# Substitutions in a nanobody against a DUF4269 protein

The target was a DUF4269 domain-containing protein from Cytophagales.

Target sequence: MIDFLNLAYLRNGSAPQQLAFRELVHLRLMERLARWDPLLVGTVPIGIDVSGSDLDVICEVDDFEEFAQVVERFYGQQPAFCLTHKKIRDRWCIVASFQGEHFPVELFGQAVPTQGQYAYRHMLVEHRLLEELGDAFRQQIVALKKAGYKTEPAFAKVLGLEGDPYEILLSLEK

Starting nanobody, numbered sequentially along the chain: QVQLVETGGGLVQPGGSLRLSCTASGFTISGKFMTWYRQAPGKQRELVAVISGNSNTANYTDSVRGRFTISRDNTKNMVYLQMNSLKPEDTAVYYCNVLFGDSWGQGTQVTVSS

Predicted complex (target, then binder):
């Protein structure tokens, strides 16, 4: 089982994973955001990224103003920097995005421990499915993503799951 | 107590067909993903097919796609694997399970030989 709680697995991974490692180190993103328990999630950690995939980092954030100020101080000069507040599934969150040297970067903050956030929970279920169902399944997922599907809808489509993909995939946790 | 009993294996010539059956007890298969795996001598167990819990959606490993069909009968708590155009490389012990299940049956031997 890959330990997703640190970046070590990226160093000797796929080419996109190695590039992601170098990008995150260059940005000092995990170091600078350390007090918010940053966690890399999304498609790059589980090897289903496509051209244009971003780096998704989730954080546990209680004080959105403090987080916003720190993020803006460190990354506010990056190309395409944007920081917004939104409400997702009845919870306020803060989202910052910018263009890195090699990847678009998205930071997501919510008042939930990072290991309890949907993005991490989804990534773990998706990882387990990819390992259990094998390379043919992985190729189907990647093909749908190349055709423009978001990740959870792609999994739901290949698996024949009906309903809200973001909820129904969590029924496969464990 | 979760139990899985596989039947329907046997000796068959290349190009032949077999239908495997899996009887589950100790849980209901309705709503659960069900799988078939196989293990050839000296090799690791590998996925063959998976069928979704709430639809007829199925996925197959590349080596059997187009030749094998997984199906289910929720009222009988059973899963099936129809195997057509069998090849010597399909020779293995076949196992069914619930997706992510850790209780295994004895399996059923399939031997494809002239």

All structures and binding changes came from computational prediction, and none was measured in the lab.

## Design 1: F33W/F100N

In the starting nanobody, F33 in CDR1 lay against target L159, L161 and L172, while F100 in CDR3 rested on target R128, L129 and E132. With F33W/F100N in place, predicted binding fell.

The model could not place this variant reliably, so its contacts were unknown. Either the larger ring at 33 or the missing ring at 100 might have been responsible. The starting nanobody remained the running best.

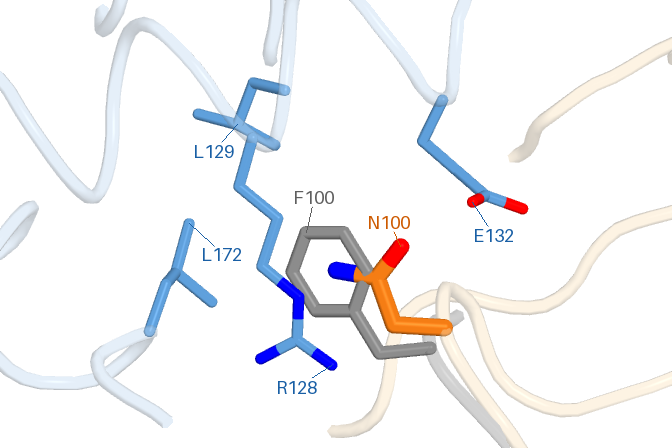
F100N laid onto the earlier pose, with the old side chain gray, the new one orange, and target R128, L129, E132 and L172 blue. Here and below, any dashes link polar atoms that lie close in one sampled model; the text counts only contacts that most of the models share.

## Design 2: S55I/L99N

S55 in CDR2 hydrogen-bonded to the backbone of target G160, and L99 in CDR3 only grazed target L129, E132 and L133. The computed verdict on S55I/L99N was reduced binding.

No dependable complex emerged, and the pair was dropped. Isoleucine lacks the hydroxyl that serine offered the target, a plausible cost, but its effect could not be separated from that of L99N.

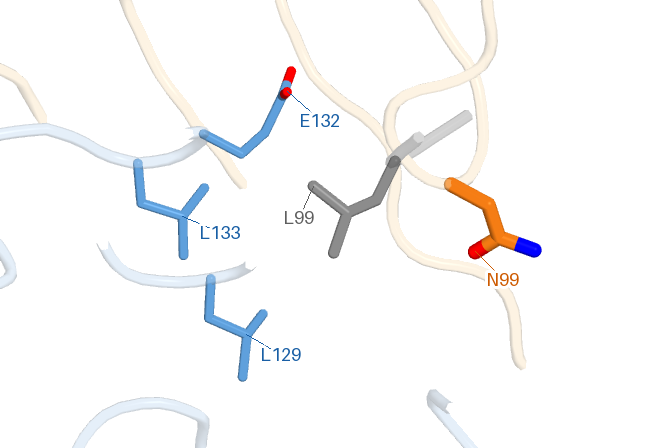
L99N laid onto the earlier pose, beside target L129, E132 and L133.

## Design 3: F33Y

This substitution added a hydroxyl to the CDR1 ring that sat among target L159, L161 and L172. Given F33Y, the model expected diminished binding.

The variant's placement was uncertain, and F33 stayed. Leucine side chains offer a hydroxyl no hydrogen-bond partner, so the extra polarity or length probably suited this patch poorly.

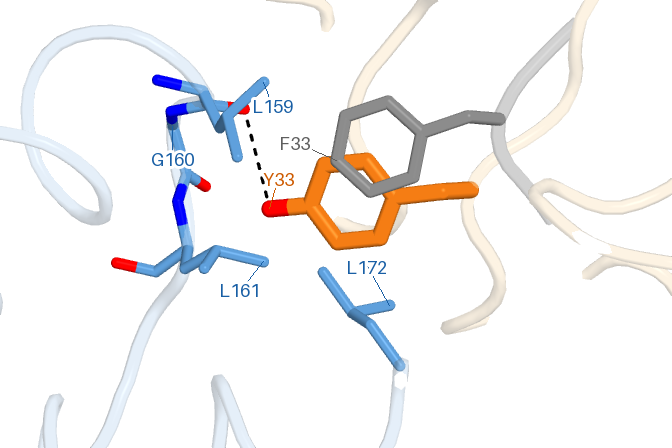
F33Y with target L159, G160, L161 and L172.

## Design 4: F33Y/F100V

Tyrosine again replaced F33 at the target's leucine patch, while valine replaced the F100 ring that met target R128, L129 and E132. With both in place, modelled binding dropped below that of the running best.

There was no trustworthy structure to inspect, and neither substitution was kept. Since F33Y had been unfavorable alone, the result said little about valine.

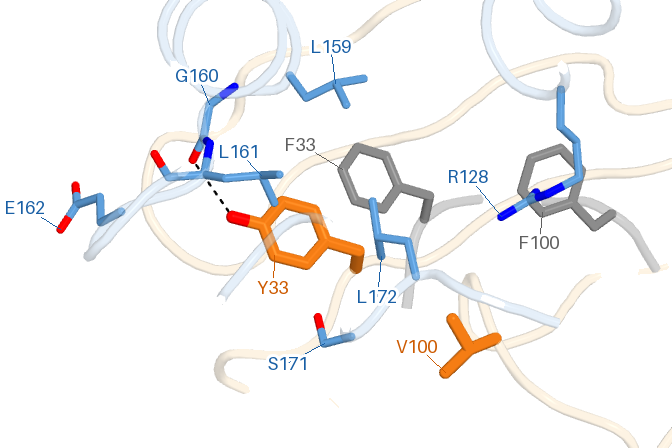
F33Y/F100V with target residues including R128, L159, L161 and L172.

## Design 5: F100L

Here F100 alone changed, from an aromatic ring lying on target R128, L129 and E132 to a branched aliphatic side chain. The verdict on F100L was weaker predicted binding.

The model found no convincing arrangement, and the running best stood. Hydrophobicity alone seemed insufficient here, perhaps because a flat ring fits better along the target's long arginine and glutamate side chains.

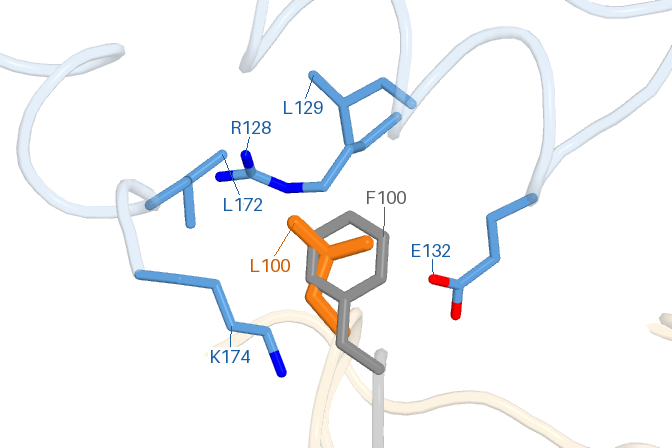
F100L with target R128, L129, E132, L172 and K174.

## Design 6: L99P

Proline replaced the CDR3 leucine that lightly brushed target L129, E132 and L133. Given L99P, the model expected poorer binding.

The new contacts could not be established, and L99 was retained. Proline restricts the backbone and removes an amide hydrogen, so it may have distorted the loop that presented the neighboring F100.

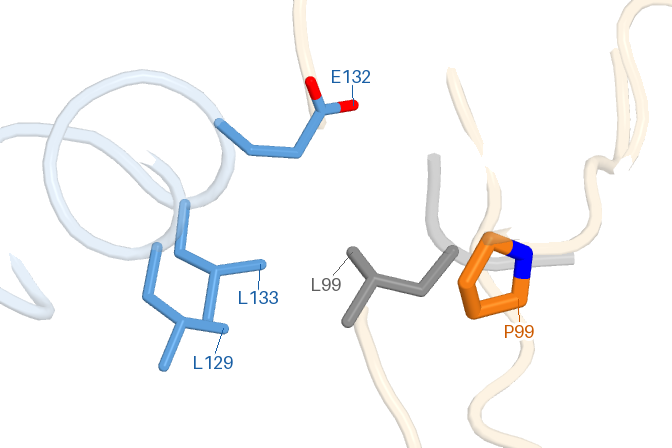
L99P laid onto the earlier pose, near target L129, E132 and L133.

## Design 7: S52R

S52 in CDR2 made only marginal contact with target L159 and G160. With S52R in place, predicted binding declined.

The model did not settle on a binding mode. A long, charged side chain may have been hard to accommodate so near the target loop. The starting nanobody was still the running best.

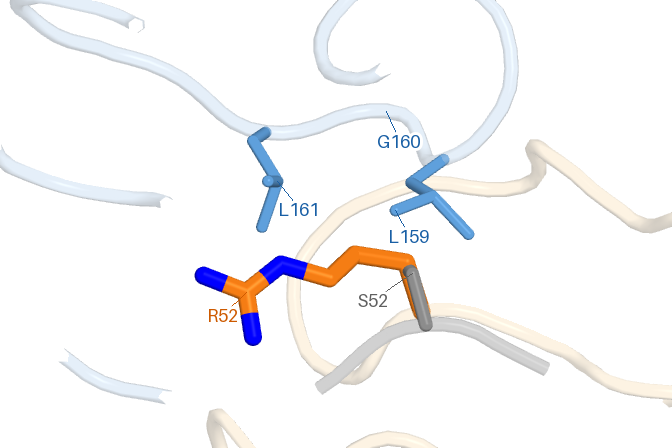
S52R with target L159, G160 and L161.

## Design 8: F100Y

This substitution added a hydroxyl to the CDR3 ring that contacted target R128, L129 and E132. The computed verdict on F100Y was improved binding, and it became the running best.

Y100 hydrogen-bonded to target E132 and lay against R128, E132, L172 and K174. Elsewhere, binder N59 gained contact with target L133 and F137, and binder D62 with target G134. Hydrogen bonds from binder Y37 to target E132 and binder N59 to target Q140 disappeared, as did binder V50's contact with target L133. Tyrosine probably suited this charged patch by combining a flat face with a polar tip.

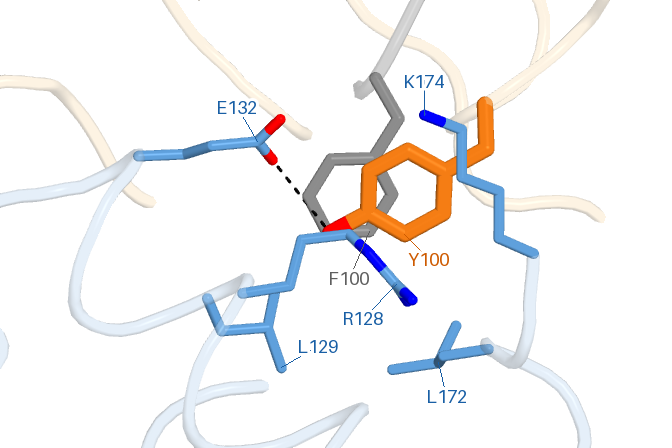
F100Y with target R128, L129, E132, L172 and K174.

## Design 9: S52N

On the F100Y background, asparagine replaced the CDR2 serine at the fringe of target L159 and G160. Given S52N, the model expected diminished binding.

N52 hydrogen-bonded to target Q140, but the nanobody sat in a different pose, so this was no simple addition to the existing interface. Together with S52R, the result suggested that position 52 favored a small side chain. Serine stayed.

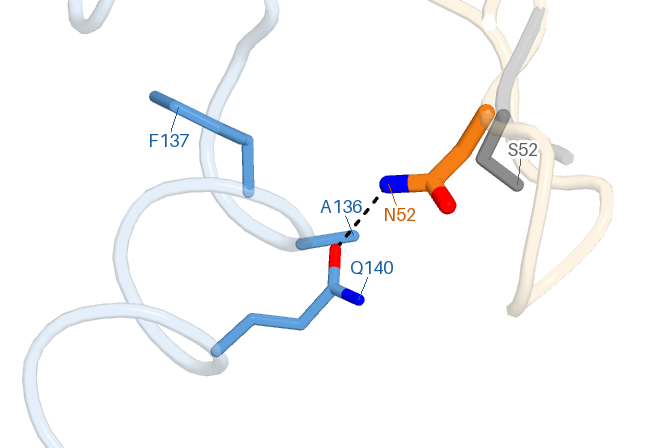
S52N with target A136, F137 and Q140, the earlier binder laid onto the variant's pose.

## Design 10: F33M

Methionine replaced the CDR1 phenylalanine that touched target L159, L161 and L172. With F33M in place, predicted binding rose sharply, making F33M/F100Y the running best.

M33 touched the same leucines. Binder V50 regained target L133, while binder Y100 lost target L172. These contacts alone did not explain so large a gain. A flexible, nonpolar chain may have fitted among the leucines better than the rigid rings of phenylalanine or tyrosine.

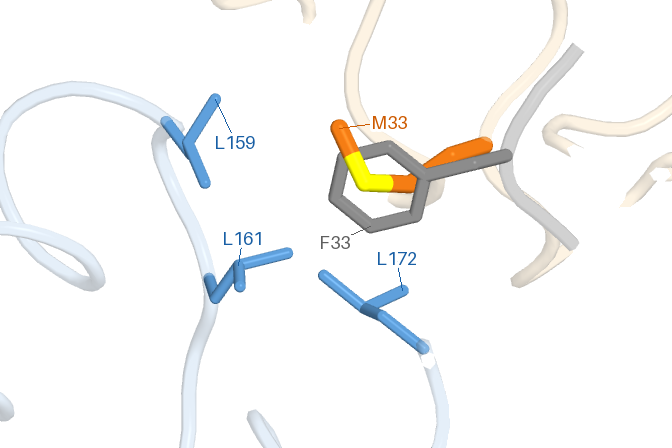
F33M with target L159, L161 and L172.

## Design 11: Y100F

This reversion removed the hydroxyl from Y100, which lay against target R128 and E132 and hydrogen-bonded to the latter. The verdict on Y100F was reduced binding in the model.

F100 contacted target R128, L129, E132, L172 and K174. Binder Y37 recovered its bond to target E132, and binder T61 reached target L133. However, binder N59 lost target F137, and binder D62 lost target G134 and D135. The hydroxyl thus appeared useful with either F33 or M33, and Y100 was kept.

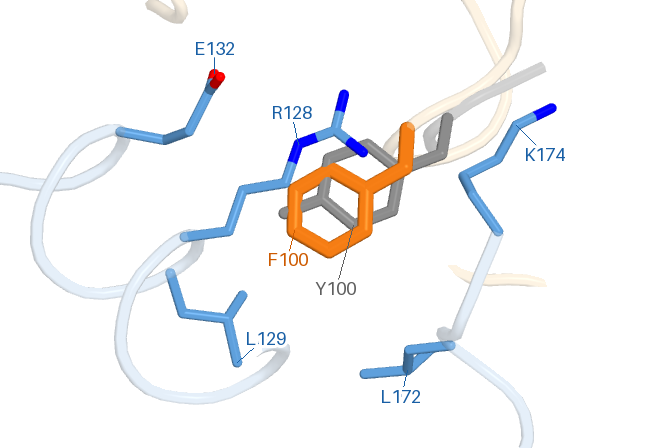
Y100F with target R128, L129, E132, L172 and K174.

## Design 12: L99F

In the running best, L99 of CDR3 just skimmed target L172. Given L99F, the model expected essentially unaltered binding.

F99 settled against target L129 and L172, but binder M33 lost target L172 and binder V50 lost target L133. The gains and losses may have cancelled, and the substitution was not carried forward.

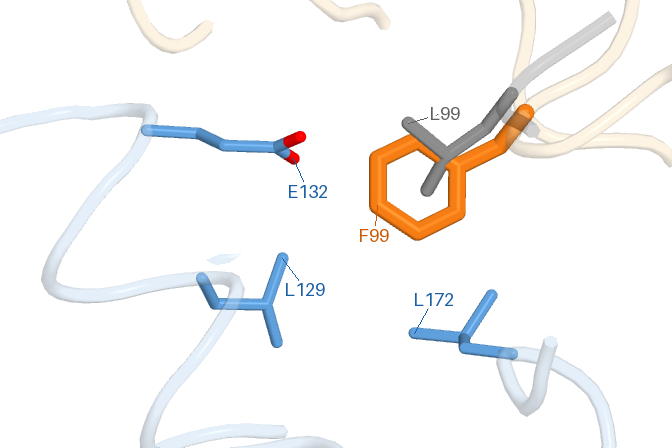
L99F with target L129, E132 and L172.

## Design 13: Y100M

Methionine replaced the CDR3 tyrosine that leaned on target R128 and both touched and hydrogen-bonded to target E132. With Y100M in place, predicted binding fell steeply.

No reliable pose was obtained, and Y100 stayed. Losing both ring and hydroxyl was the likely cost, consistent with F100L and Y100F. Methionine's benefit at the leucine patch did not transfer to this more polar site.

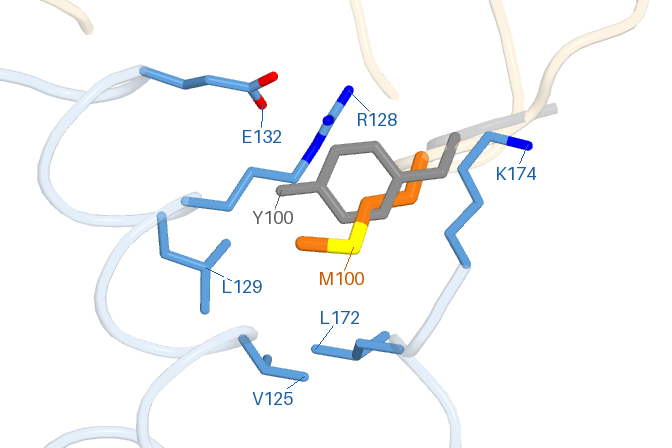
Y100M with target V125, R128, L129, E132, L172 and K174.

## Design 14: G53P/L99Y

G53 in CDR2 had no consistent contact with the target, and L99 in CDR3 only brushed target L172. The computed verdict on G53P/L99Y was improved binding, and both joined the running best.

P53 rested on target L161. Y99 lay against target L129, E132 and L172 and hydrogen-bonded to R128 and E132. Binder M33 lost target L161, and binder Y100 stopped packing against target E132 but kept its hydrogen bond.

Proline may have stiffened CDR2, while tyrosine made polar contacts unavailable to F99. Neither substitution was tried alone, so the credit belonged to the pair.

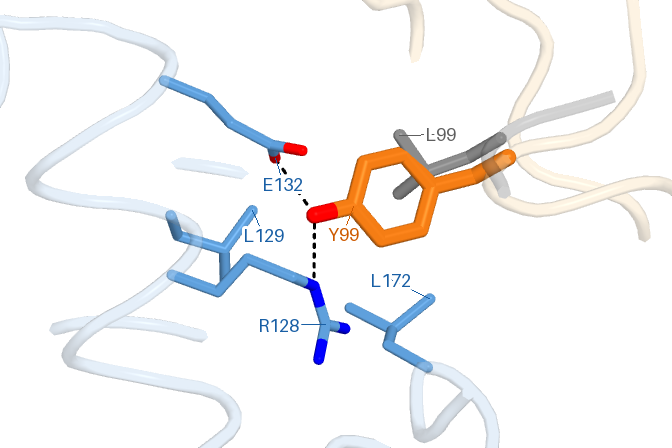
L99Y with target R128, L129, E132 and L172.

## Design 15: T57I

T57 in CDR2 sat against target L159 and G160. Given T57I, the model expected greatly diminished binding.

The pose shifted, with I57 contacting target L133, F137, V158 and L159. Binder M33 gained target L129 and L133, and binder S52 moved from target G160 to L159, while framework L47 lost target E132 and L133. The larger, nonpolar side chain probably found its hydrophobic partners at the expense of the wider fit. T57 was retained.

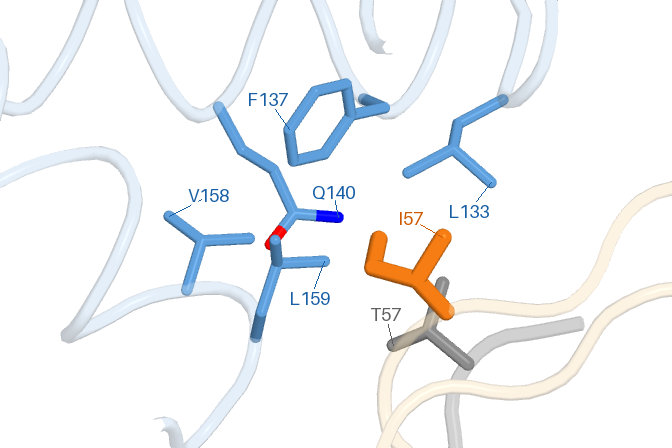
T57I with target L133, F137, Q140, V158 and L159, the earlier binder laid onto the variant's pose.

## The resulting nanobody: F33M/G53P/L99Y/F100Y

Design 14 was the best overall, with a confidently modelled interface and far better predicted binding than the starting nanobody.

Final sequence: QVQLVETGGGLVQPGGSLRLSCTASGFTISGKMMTWYRQAPGKQRELVAVISPNSNTANYTDSVRGRFTISRDNTKNMVYLQMNSLKPEDTAVYYCNVYYGDSWGQGTQVTVSS

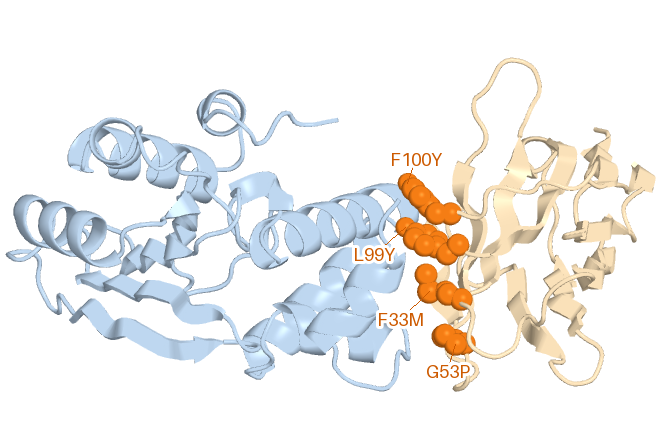
The final complex, with the target pale blue, the binder pale orange, and the side chains of F33M/G53P/L99Y/F100Y as orange spheres.

## What this target wanted from a binder

At the target helix bearing R128, L129 and E132, the predictions favored aromatic side chains that could also hydrogen-bond. Tyrosine was the best residue tried at binder position 100. Y99 made similar interactions, though its benefit was seen only alongside P53. At the target's leucine patch, the predictions strongly favored flexible, nonpolar methionine at binder position 33.

Along target residues 158 to 161, the favored CDR2 was compact. Binder S52, P53 and T57 supplied close contact, and S55 and N59 hydrogen-bonded to the target backbone. Binder L47, V50 and N59 covered target L133, while framework D62 and R65 met the stretch from target G134 to A136.

The predictions argued against tyrosine at binder position 33, leucine or methionine at 100, proline at 99, arginine or asparagine at 52, and isoleucine at 57. New contacts at 52 and 57 did not improve predicted binding when the nanobody moved to make them.